The target was a DUF4406 domain-containing protein: MPVYVSGPMSKRKDYNFPKFHAVAAELRAQGKEVVNPAELAHNDDLTKDWSFYVREDLRAMLDCDEIVLLPGWRGSKGARLELRVAKALGMRVTEWA

The starting nanobody, numbered sequentially along its chain: EVQLVESGGGLVQPGGSLRLSCAASGFSLSDYAMSWVRQAPGKGLEWIGTIYVEGYTKYNPSLKSLVTISRDNSKNTLYLQMNSLRAEDTATYYCAAEEDYGSPYREYYMDYWGQGTTVTVSS

The predicted pose of the binder on its target:
């Protein structure tokens, strides 16, 4: 089952997409299947409300068995929400150094 | 519970300098974008500047030469250094923090505010 990458976006330079992509690439190089929400957020319209992105991300996360938390996740209400859901689903939790 | 408490305000003479502090509790301020905002008597809010998680700062262009924002992560404290103070710098000074949303969603507002510390610049 895939690994989901979770972390801060909205208050970082370039939405932190480069870090999401770099971590996803490293996990894939280790042979893991990865759900990278920065790839899901490829819409040209980045003006959606927060609930739109939460729904999209949670749908993608339901098929995962591991969550990987990027640095700074504690300051992200979205990442904290995803971690709470991941724990309720019994997903493996890994903090990316 | 997130709390922000400003201190260091008071009476200062024109041309003087003052350093304000903002003590954070309930979170690590190194995980948040942190801002200083002021409000002169009878005026609206004026943004002073923001220090981002990556460590770089942005300032209101009209105040850039007069202020410096810094932080001390070991004390969980944000600072505002103000120099060459003038009567128009008399205001209540607030620190504020912005949550990250974990998505491309962006909104310009501060999620947490301190109660403010008052600076009076008077001869």
């Amino acid at each position: 089952m895939p690994v989901y990458v979770s972390g801060p976006m909205s208050k970082r330079k370039d939405y932190n997409f480069p870090k999401f992509h770099a971590v996803a690439a490293e996990l894939r190089a280790q042979g893991k299947e990865v759900v990278n929400p920065a790839e899901l957020a490829h819409n040209d319209d980045l003006t959606k409300d927060w609930s739109f992105y939460v729904r999209e991300d949670l749908r993608a996360m339901l098929d995962c068995d591991e969550i990987v938390l990027l640095p700074g996740w504690r300051g992200s209400k979205g990442a904290r929400l995803e971690l709470r859901v991941a724990k309720a689903l019994g997903m493996r939790v890994t903090e990316w150094a | 519970e997130v709390q922000l408490v400003e201190s260091g305000g008071g009476l200062v003479q024109p041309g003087g300098s003052l350093r304000l502090s903002c003590a954070a509790s309930g979170f690590s301020l190194s995980d948040y974008a942190m801002s200083w905002v002021r409000q002169a008597p009878g005026k609206g809010l004026e943004w002073i500047g923001t220090i981002y998680v990556e460590g770089y700062t942005k300032y209101n262009p009209s105040l850039k030469s007069l202020v410096t924002i810094s932080r001390d992560n070991s004390k969980n404290t944000l600072y505002l250094q103000m120099n060459s103070l003038r009567a128009e710098d008399t205001a209540t000074y607030y620190c504020a923090a912005e949550e990250d949303y974990g998505s491309p969603y962006r909104e310009y507002y501060m999620d947490y505010w301190g109660q403010g510390t008052t600076v009076t610049v008077s001869s």

All structures and changes in binding described here were computed, not measured.

Predicted binding deteriorated after E99V and S103M. In the binder's CDR3, Glu99 had formed a salt bridge with target Arg80, and Ser103 had rested against target Tyr53. Lost charge pairing or added bulk could have been responsible, but the candidate could not be placed reliably on the target.

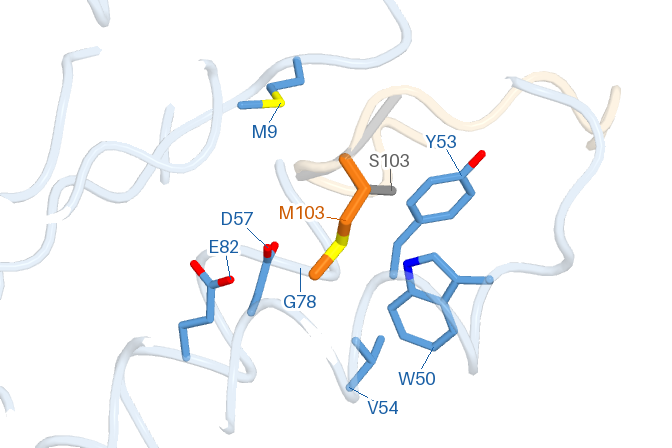
S103M near target Trp50, Tyr53 and Asp57, with the old side chain gray, the new one orange and target residues blue. Dashes in these pictures mark polar contacts in a single prediction; the text goes by what most predictions agree on, which may be fewer bonds.

Y105R with R106Y was predicted to weaken binding. Binder Tyr105 had lain against target Asp49, Trp50 and Tyr53, while binder Arg106 had hydrogen-bonded to the target backbone at Ser10 and Arg12. The swap probably mismatched the aromatic and polar partners, though the new contacts were uncertain.

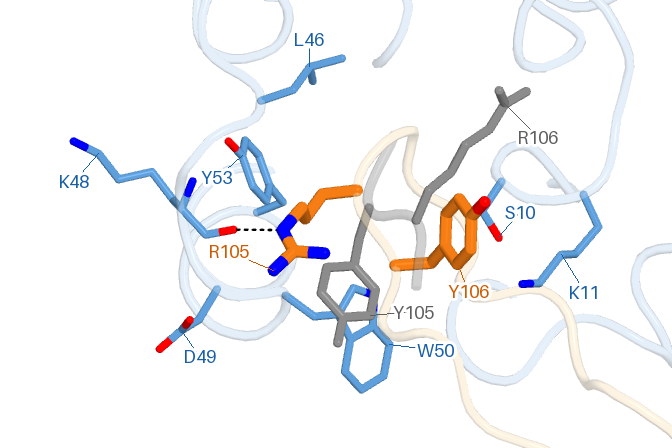
Y105R and R106Y beside target Ser10, Asp49, Trp50 and Tyr53.

The candidate with Y32F and Y101R was modelled as a worse binder than the running best. Binder Tyr32, in CDR1, had touched target Gly75, and binder Tyr101 had leaned on target Trp50 and Lys77. No dependable complex emerged, and the replacements' effects could not be separated.

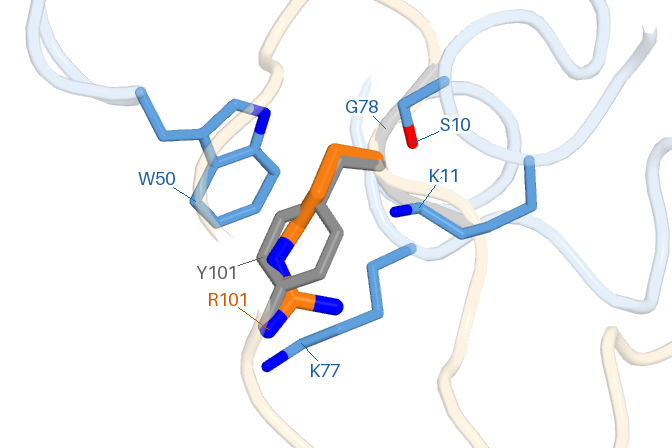
Y101R among target Lys11, Trp50 and Lys77.

Y101K alone was computed to be affinity-reducing. Its binding geometry was unresolved, but exchanging a ring for a positive charge near target Lys11 and Lys77 plausibly caused repulsion, as arginine might have done.

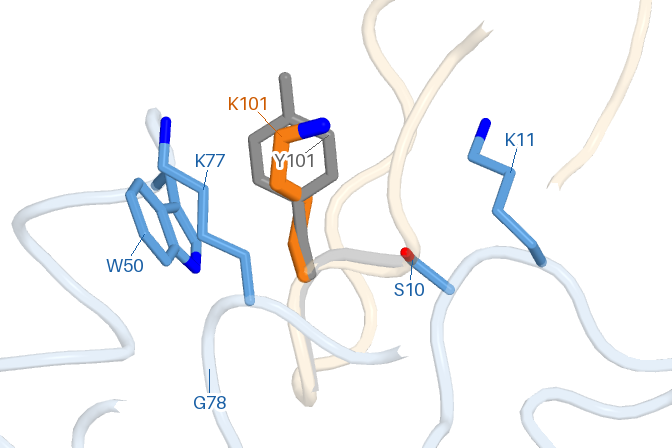
Y101K with target Ser10, Lys11, Trp50 and Lys77.

When D31S and D100N were introduced, predicted binding weakened greatly, leaving no trustworthy complex. Binder Asp31 had only grazed the target, whereas binder Asp100 had hydrogen-bonded to the target backbone at Met9, Ser10 and Lys11, and to the hydroxyls of Ser10 and Ser76. Such a cradle of donors suits a carboxylate, making the neutral asparagine the likelier cause.

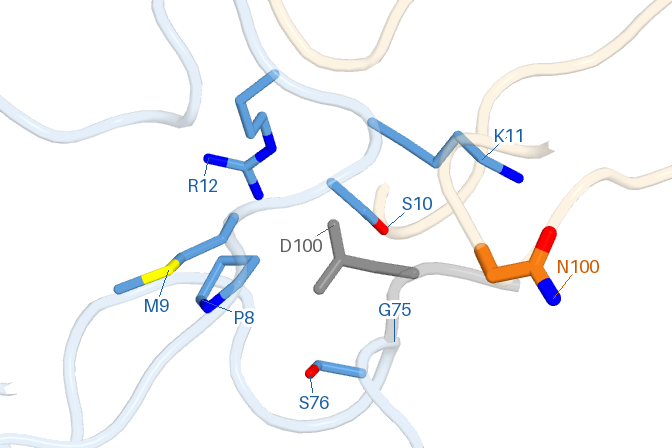
D100N, laid onto the earlier design's pose, amid target Met9, Ser10, Lys11 and Ser76.

After Y105P and R106Y, modelled binding deteriorated sharply, and the binder's placement was uncertain. This candidate differed from the earlier swap only in having proline at 105. Besides removing the ring beside target Trp50 and Tyr53, proline may have distorted CDR3.

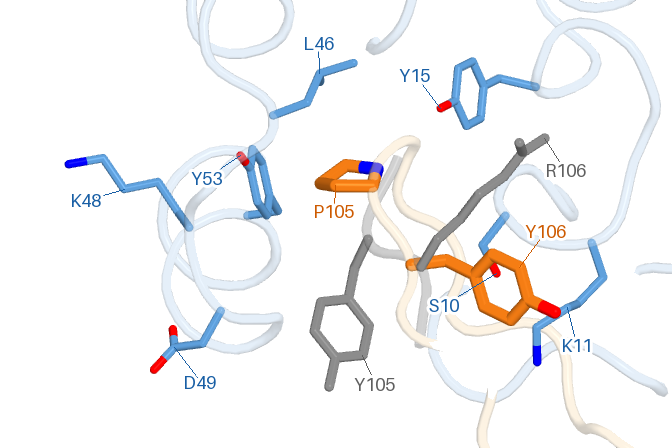
Y105P and R106Y near target Ser10, Tyr15, Asp49 and Tyr53.

D100Y was predicted to weaken binding severely. Although it gave no reliable structure, this lone replacement showed that binder position 100 mattered. A bulky, neutral ring presumably could neither fit the cradle nor satisfy its donors.

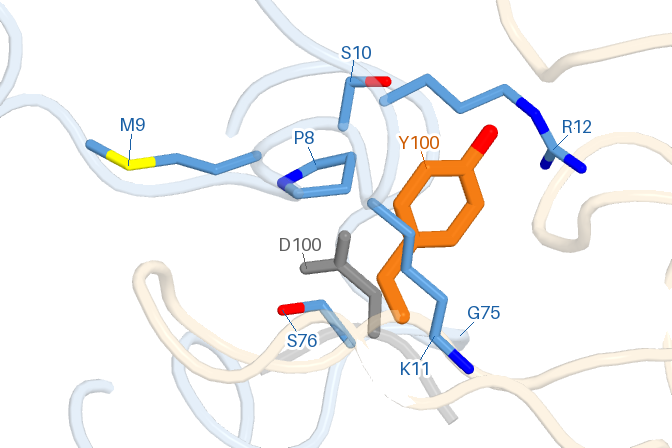
D100Y surrounded by target Pro8, Ser10, Lys11 and Ser76.

The P104I candidate was a better predicted binder and became the running best. Like the proline, binder Ile104 lay against target Tyr15, Phe17, Leu46 and Tyr53, but it traded contact with target Met9 for Asn43. The branched side chain probably filled this largely hydrophobic pocket more fully.

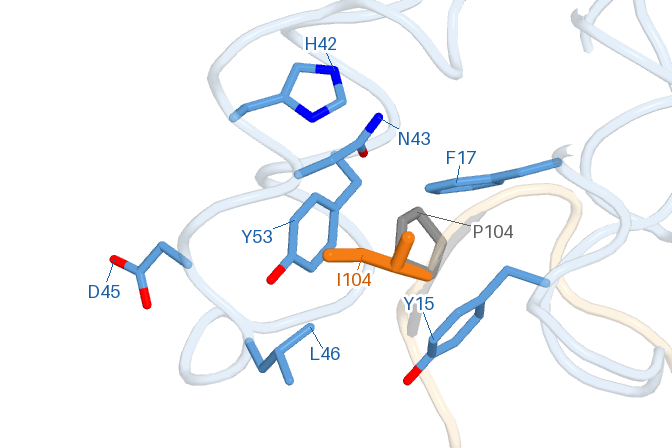
P104I among target Tyr15, Phe17, Asn43, Leu46 and Tyr53.

Y32F with E99V was computed to be strongly affinity-reducing, with no credible bound arrangement. The binder's position 32 lost only a hydroxyl near target Gly75, while 99 lost the charge that paired with target Arg80. The latter seemed costlier, but neither was tested alone.

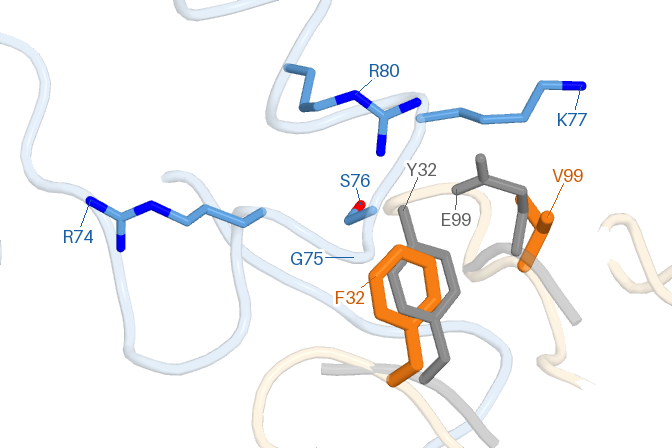
E99V and Y32F near target Gly75, Lys77 and Arg80.

When Y32L and E99L were introduced into the running best, predicted binding weakened. Binder Leu32 still met target Gly75, and binder Leu99 touched target Gly75 and Lys77. These contacts, and new ones from binder Tyr101, apparently did not repay the lost salt bridge to target Arg80.

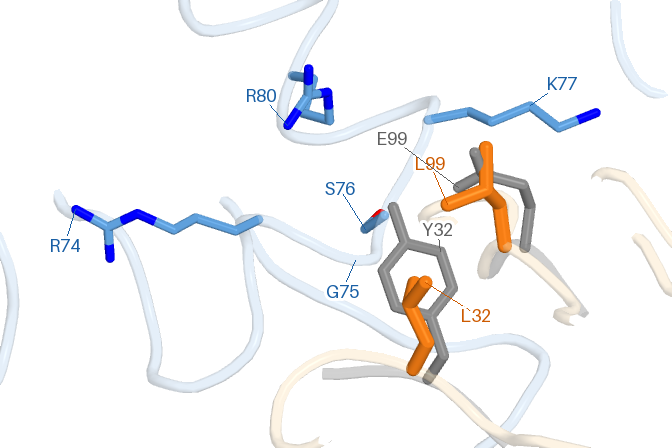
E99L and Y32L beside target Gly75, Lys77 and Arg80.

Computed binding after V53E and D100I deteriorated steeply, and no new contacts could be assigned. Binder Val53, in CDR2, had rested on target Arg12, a reasonable neighbor for glutamate. Suspicion therefore fell on binder Ile100, whose side chain could accept no hydrogen bonds.

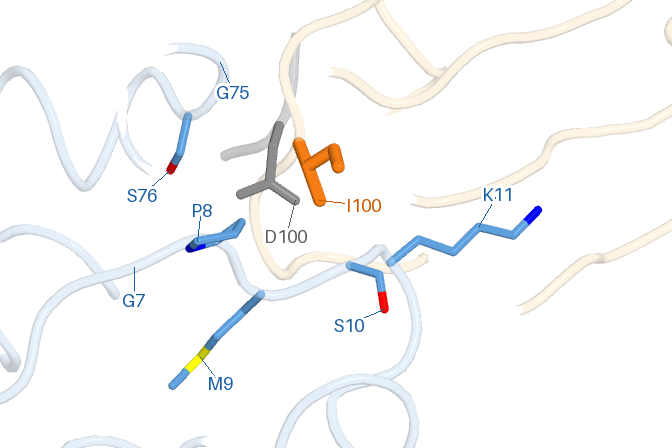
D100I amid target Met9, Ser10, Lys11 and Ser76.

D100H with R106L was predicted to weaken binding greatly, and the complex was poorly defined. Histidine removed the binder's cradled carboxylate, and leucine could not reproduce arginine's hydrogen bonds to target Ser10 and Arg12. Earlier candidates suggested that the first loss was sufficient.

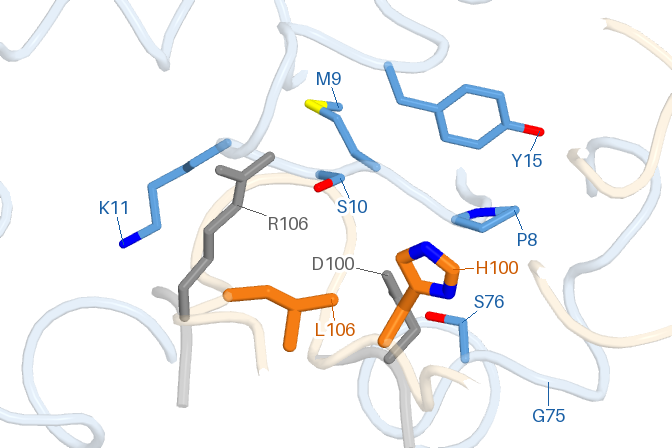
D100H and R106L with target Ser10, Lys11, Tyr15 and Ser76.

The candidate with V53P and S103T was modelled as a better binder, and both replacements were carried forward. Binder Pro53 stayed against target Arg12. Binder Thr103 kept its backbone bond to target Ser10 and reached Trp50 as well as Tyr53. Nearby, binder Tyr101 gained a backbone bond to target Gly78, while binder Glu99 left target Lys77. Threonine's methyl may have improved packing, or proline may have steadied CDR2.

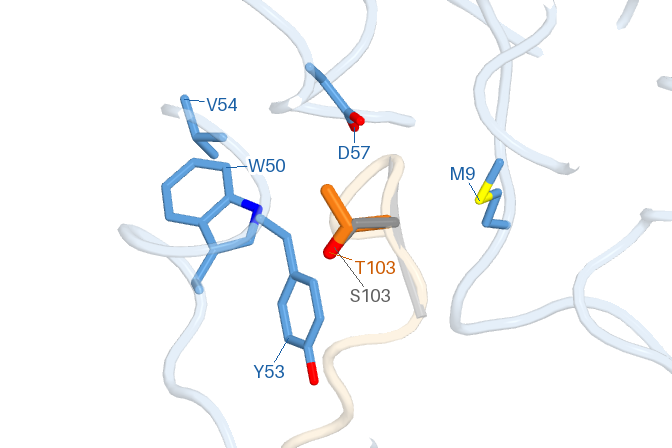
S103T beside target Met9, Trp50 and Tyr53.

Y105T was strongly affinity-reducing in the prediction. Binder Thr105 still touched target Trp50 and Tyr53 but no longer Asp49, and binder Arg106 lost its hydrogen bonds to target Ser10 and Arg12. Contacts gained elsewhere did not compensate, suggesting that the ring had both covered the surface and positioned the loop.

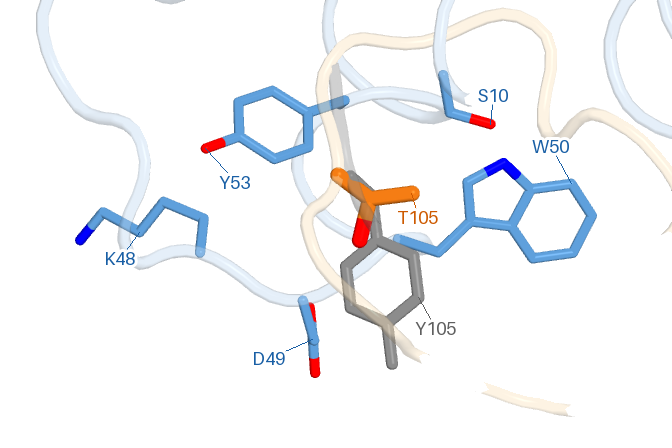
Y105T near target Asp49, Trp50 and Tyr53.

When E54I and I104L were introduced, modelled binding fell sharply, without a reliable structure. Binder Glu54 had hydrogen-bonded to the backbone of target Lys13, which isoleucine's side chain could not do. Leucine might also have fitted the pocket at target Phe17 less well.

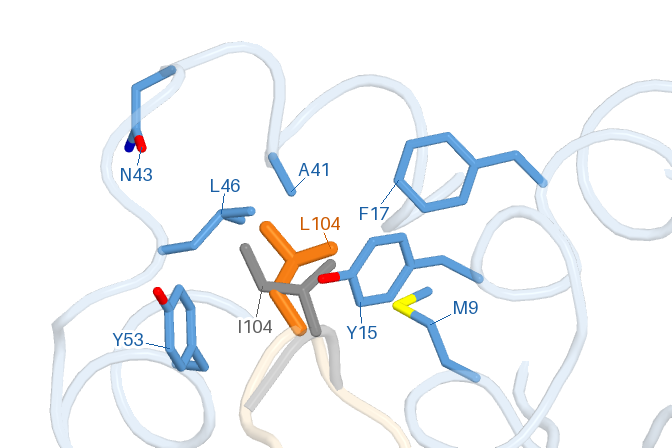
I104L among target Tyr15, Phe17, Leu46 and Tyr53.

After G102L and T103F, predicted binding deteriorated greatly. These binder positions had made backbone hydrogen bonds to target Ser76 and Ser10, respectively. The new arrangement was unclear, but large side chains probably crowded a turn that ran close to the target.

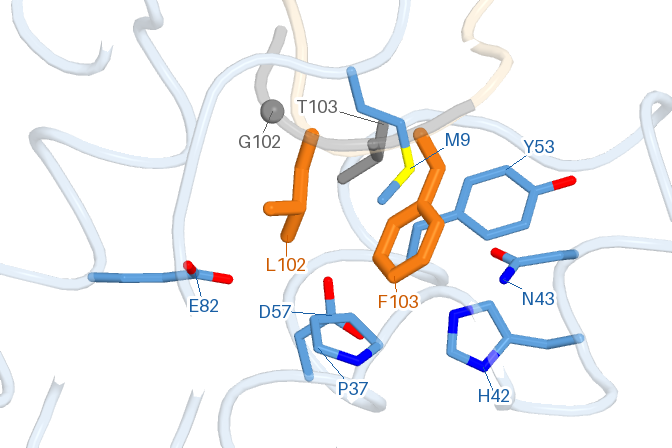
T103F and G102L near target Met9, Asn43, Tyr53 and Asp57.

Y101A with R106L was predicted to improve binding, and both joined the running best. Binder Ala101 gave up the ring's packing but kept backbone bonds to target Ser10, Trp50 and Gly78. Binder Leu106 lost arginine's hydrogen bonds yet stayed against target Ser10 and Tyr15. Binder Glu107 gained a salt bridge with target Lys77, and binder Ala33 met target Lys11. Less bulk and less positive charge may have suited this basic surface, though neither replacement could be credited alone.

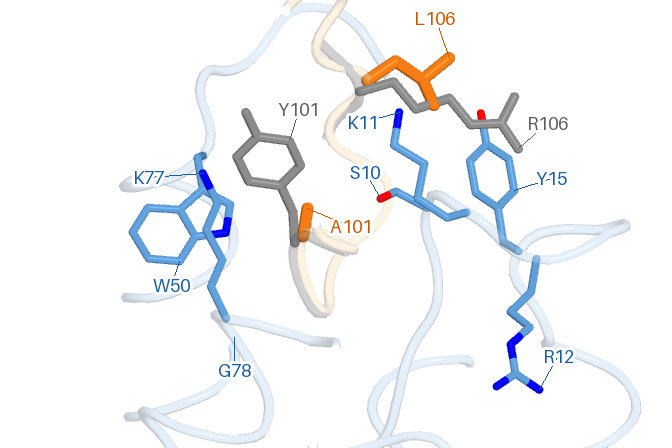
Y101A and R106L with target Ser10, Tyr15, Trp50 and Lys77.

The candidate with Y52W and A101D was a far worse predicted binder than the running best. Binder position 52, in CDR2, only brushed target Lys11 before and after. Binder Asp101 gained a salt bridge to that lysine and a hydrogen bond to target Ser10, but binder Glu107 lost its bridge to target Lys77. The contacts did not explain so large a drop; burying another acid beside binder Asp100 may have been costly.

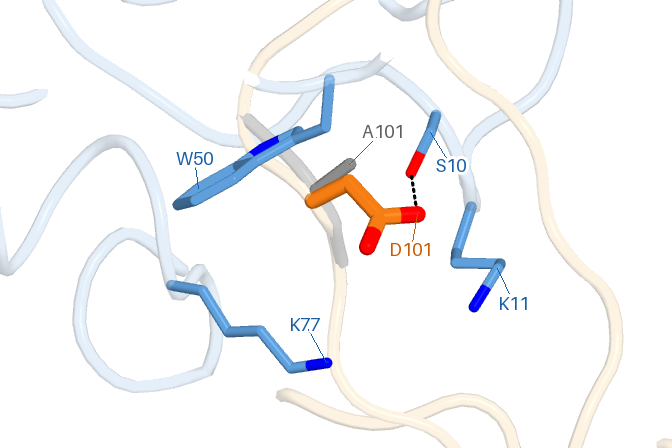
A101D beside target Ser10, Lys11, Trp50 and Lys77.

The best design carried V53P, Y101A, S103T, P104I and R106L. It was predicted to bind far better than the start, with moderate confidence in its modelled interface.

Its sequence: EVQLVESGGGLVQPGGSLRLSCAASGFSLSDYAMSWVRQAPGKGLEWIGTIYPEGYTKYNPSLKSLVTISRDNSKNTLYLQMNSLRAEDTATYYCAAEEDAGTIYLEYYMDYWGQGTTVTVSS

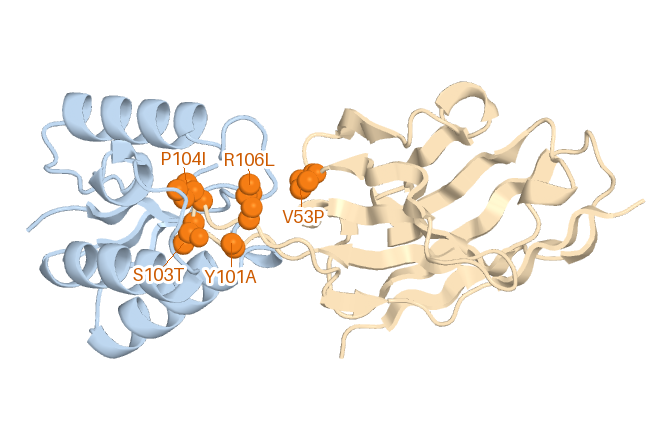
The whole final complex, with the target pale blue, the binder pale orange and side chains that differ from the start as orange spheres.

Overall, the predictions favored an interface carried by the binder's CDR3, with Asp100 seated among the hydrogen-bond donors around target Ser10 and Ser76. Every candidate that replaced it fared far worse. Binder glutamates at 98, 99 and 107 paired with target Lys11, Arg80 and Lys77, respectively, although only 99 was varied, and never alone.

Along the rest of the binder's loop, the favored combination was small, neutral Ala101 and Gly102, compact Thr103, branched Ile104 in the hydrophobic pocket, aromatic Tyr105 and nonpolar Leu106, supported by Pro53 and Glu54 in CDR2. Among the retained replacements, only P104I was isolated. The predictions argued against a charge of either sign at 101 and against removing the ring at 105. Less directly, through paired replacements, they disfavored bulk at 102 and 103 and hydrophobic substitutes for the glutamates at 54 and 99.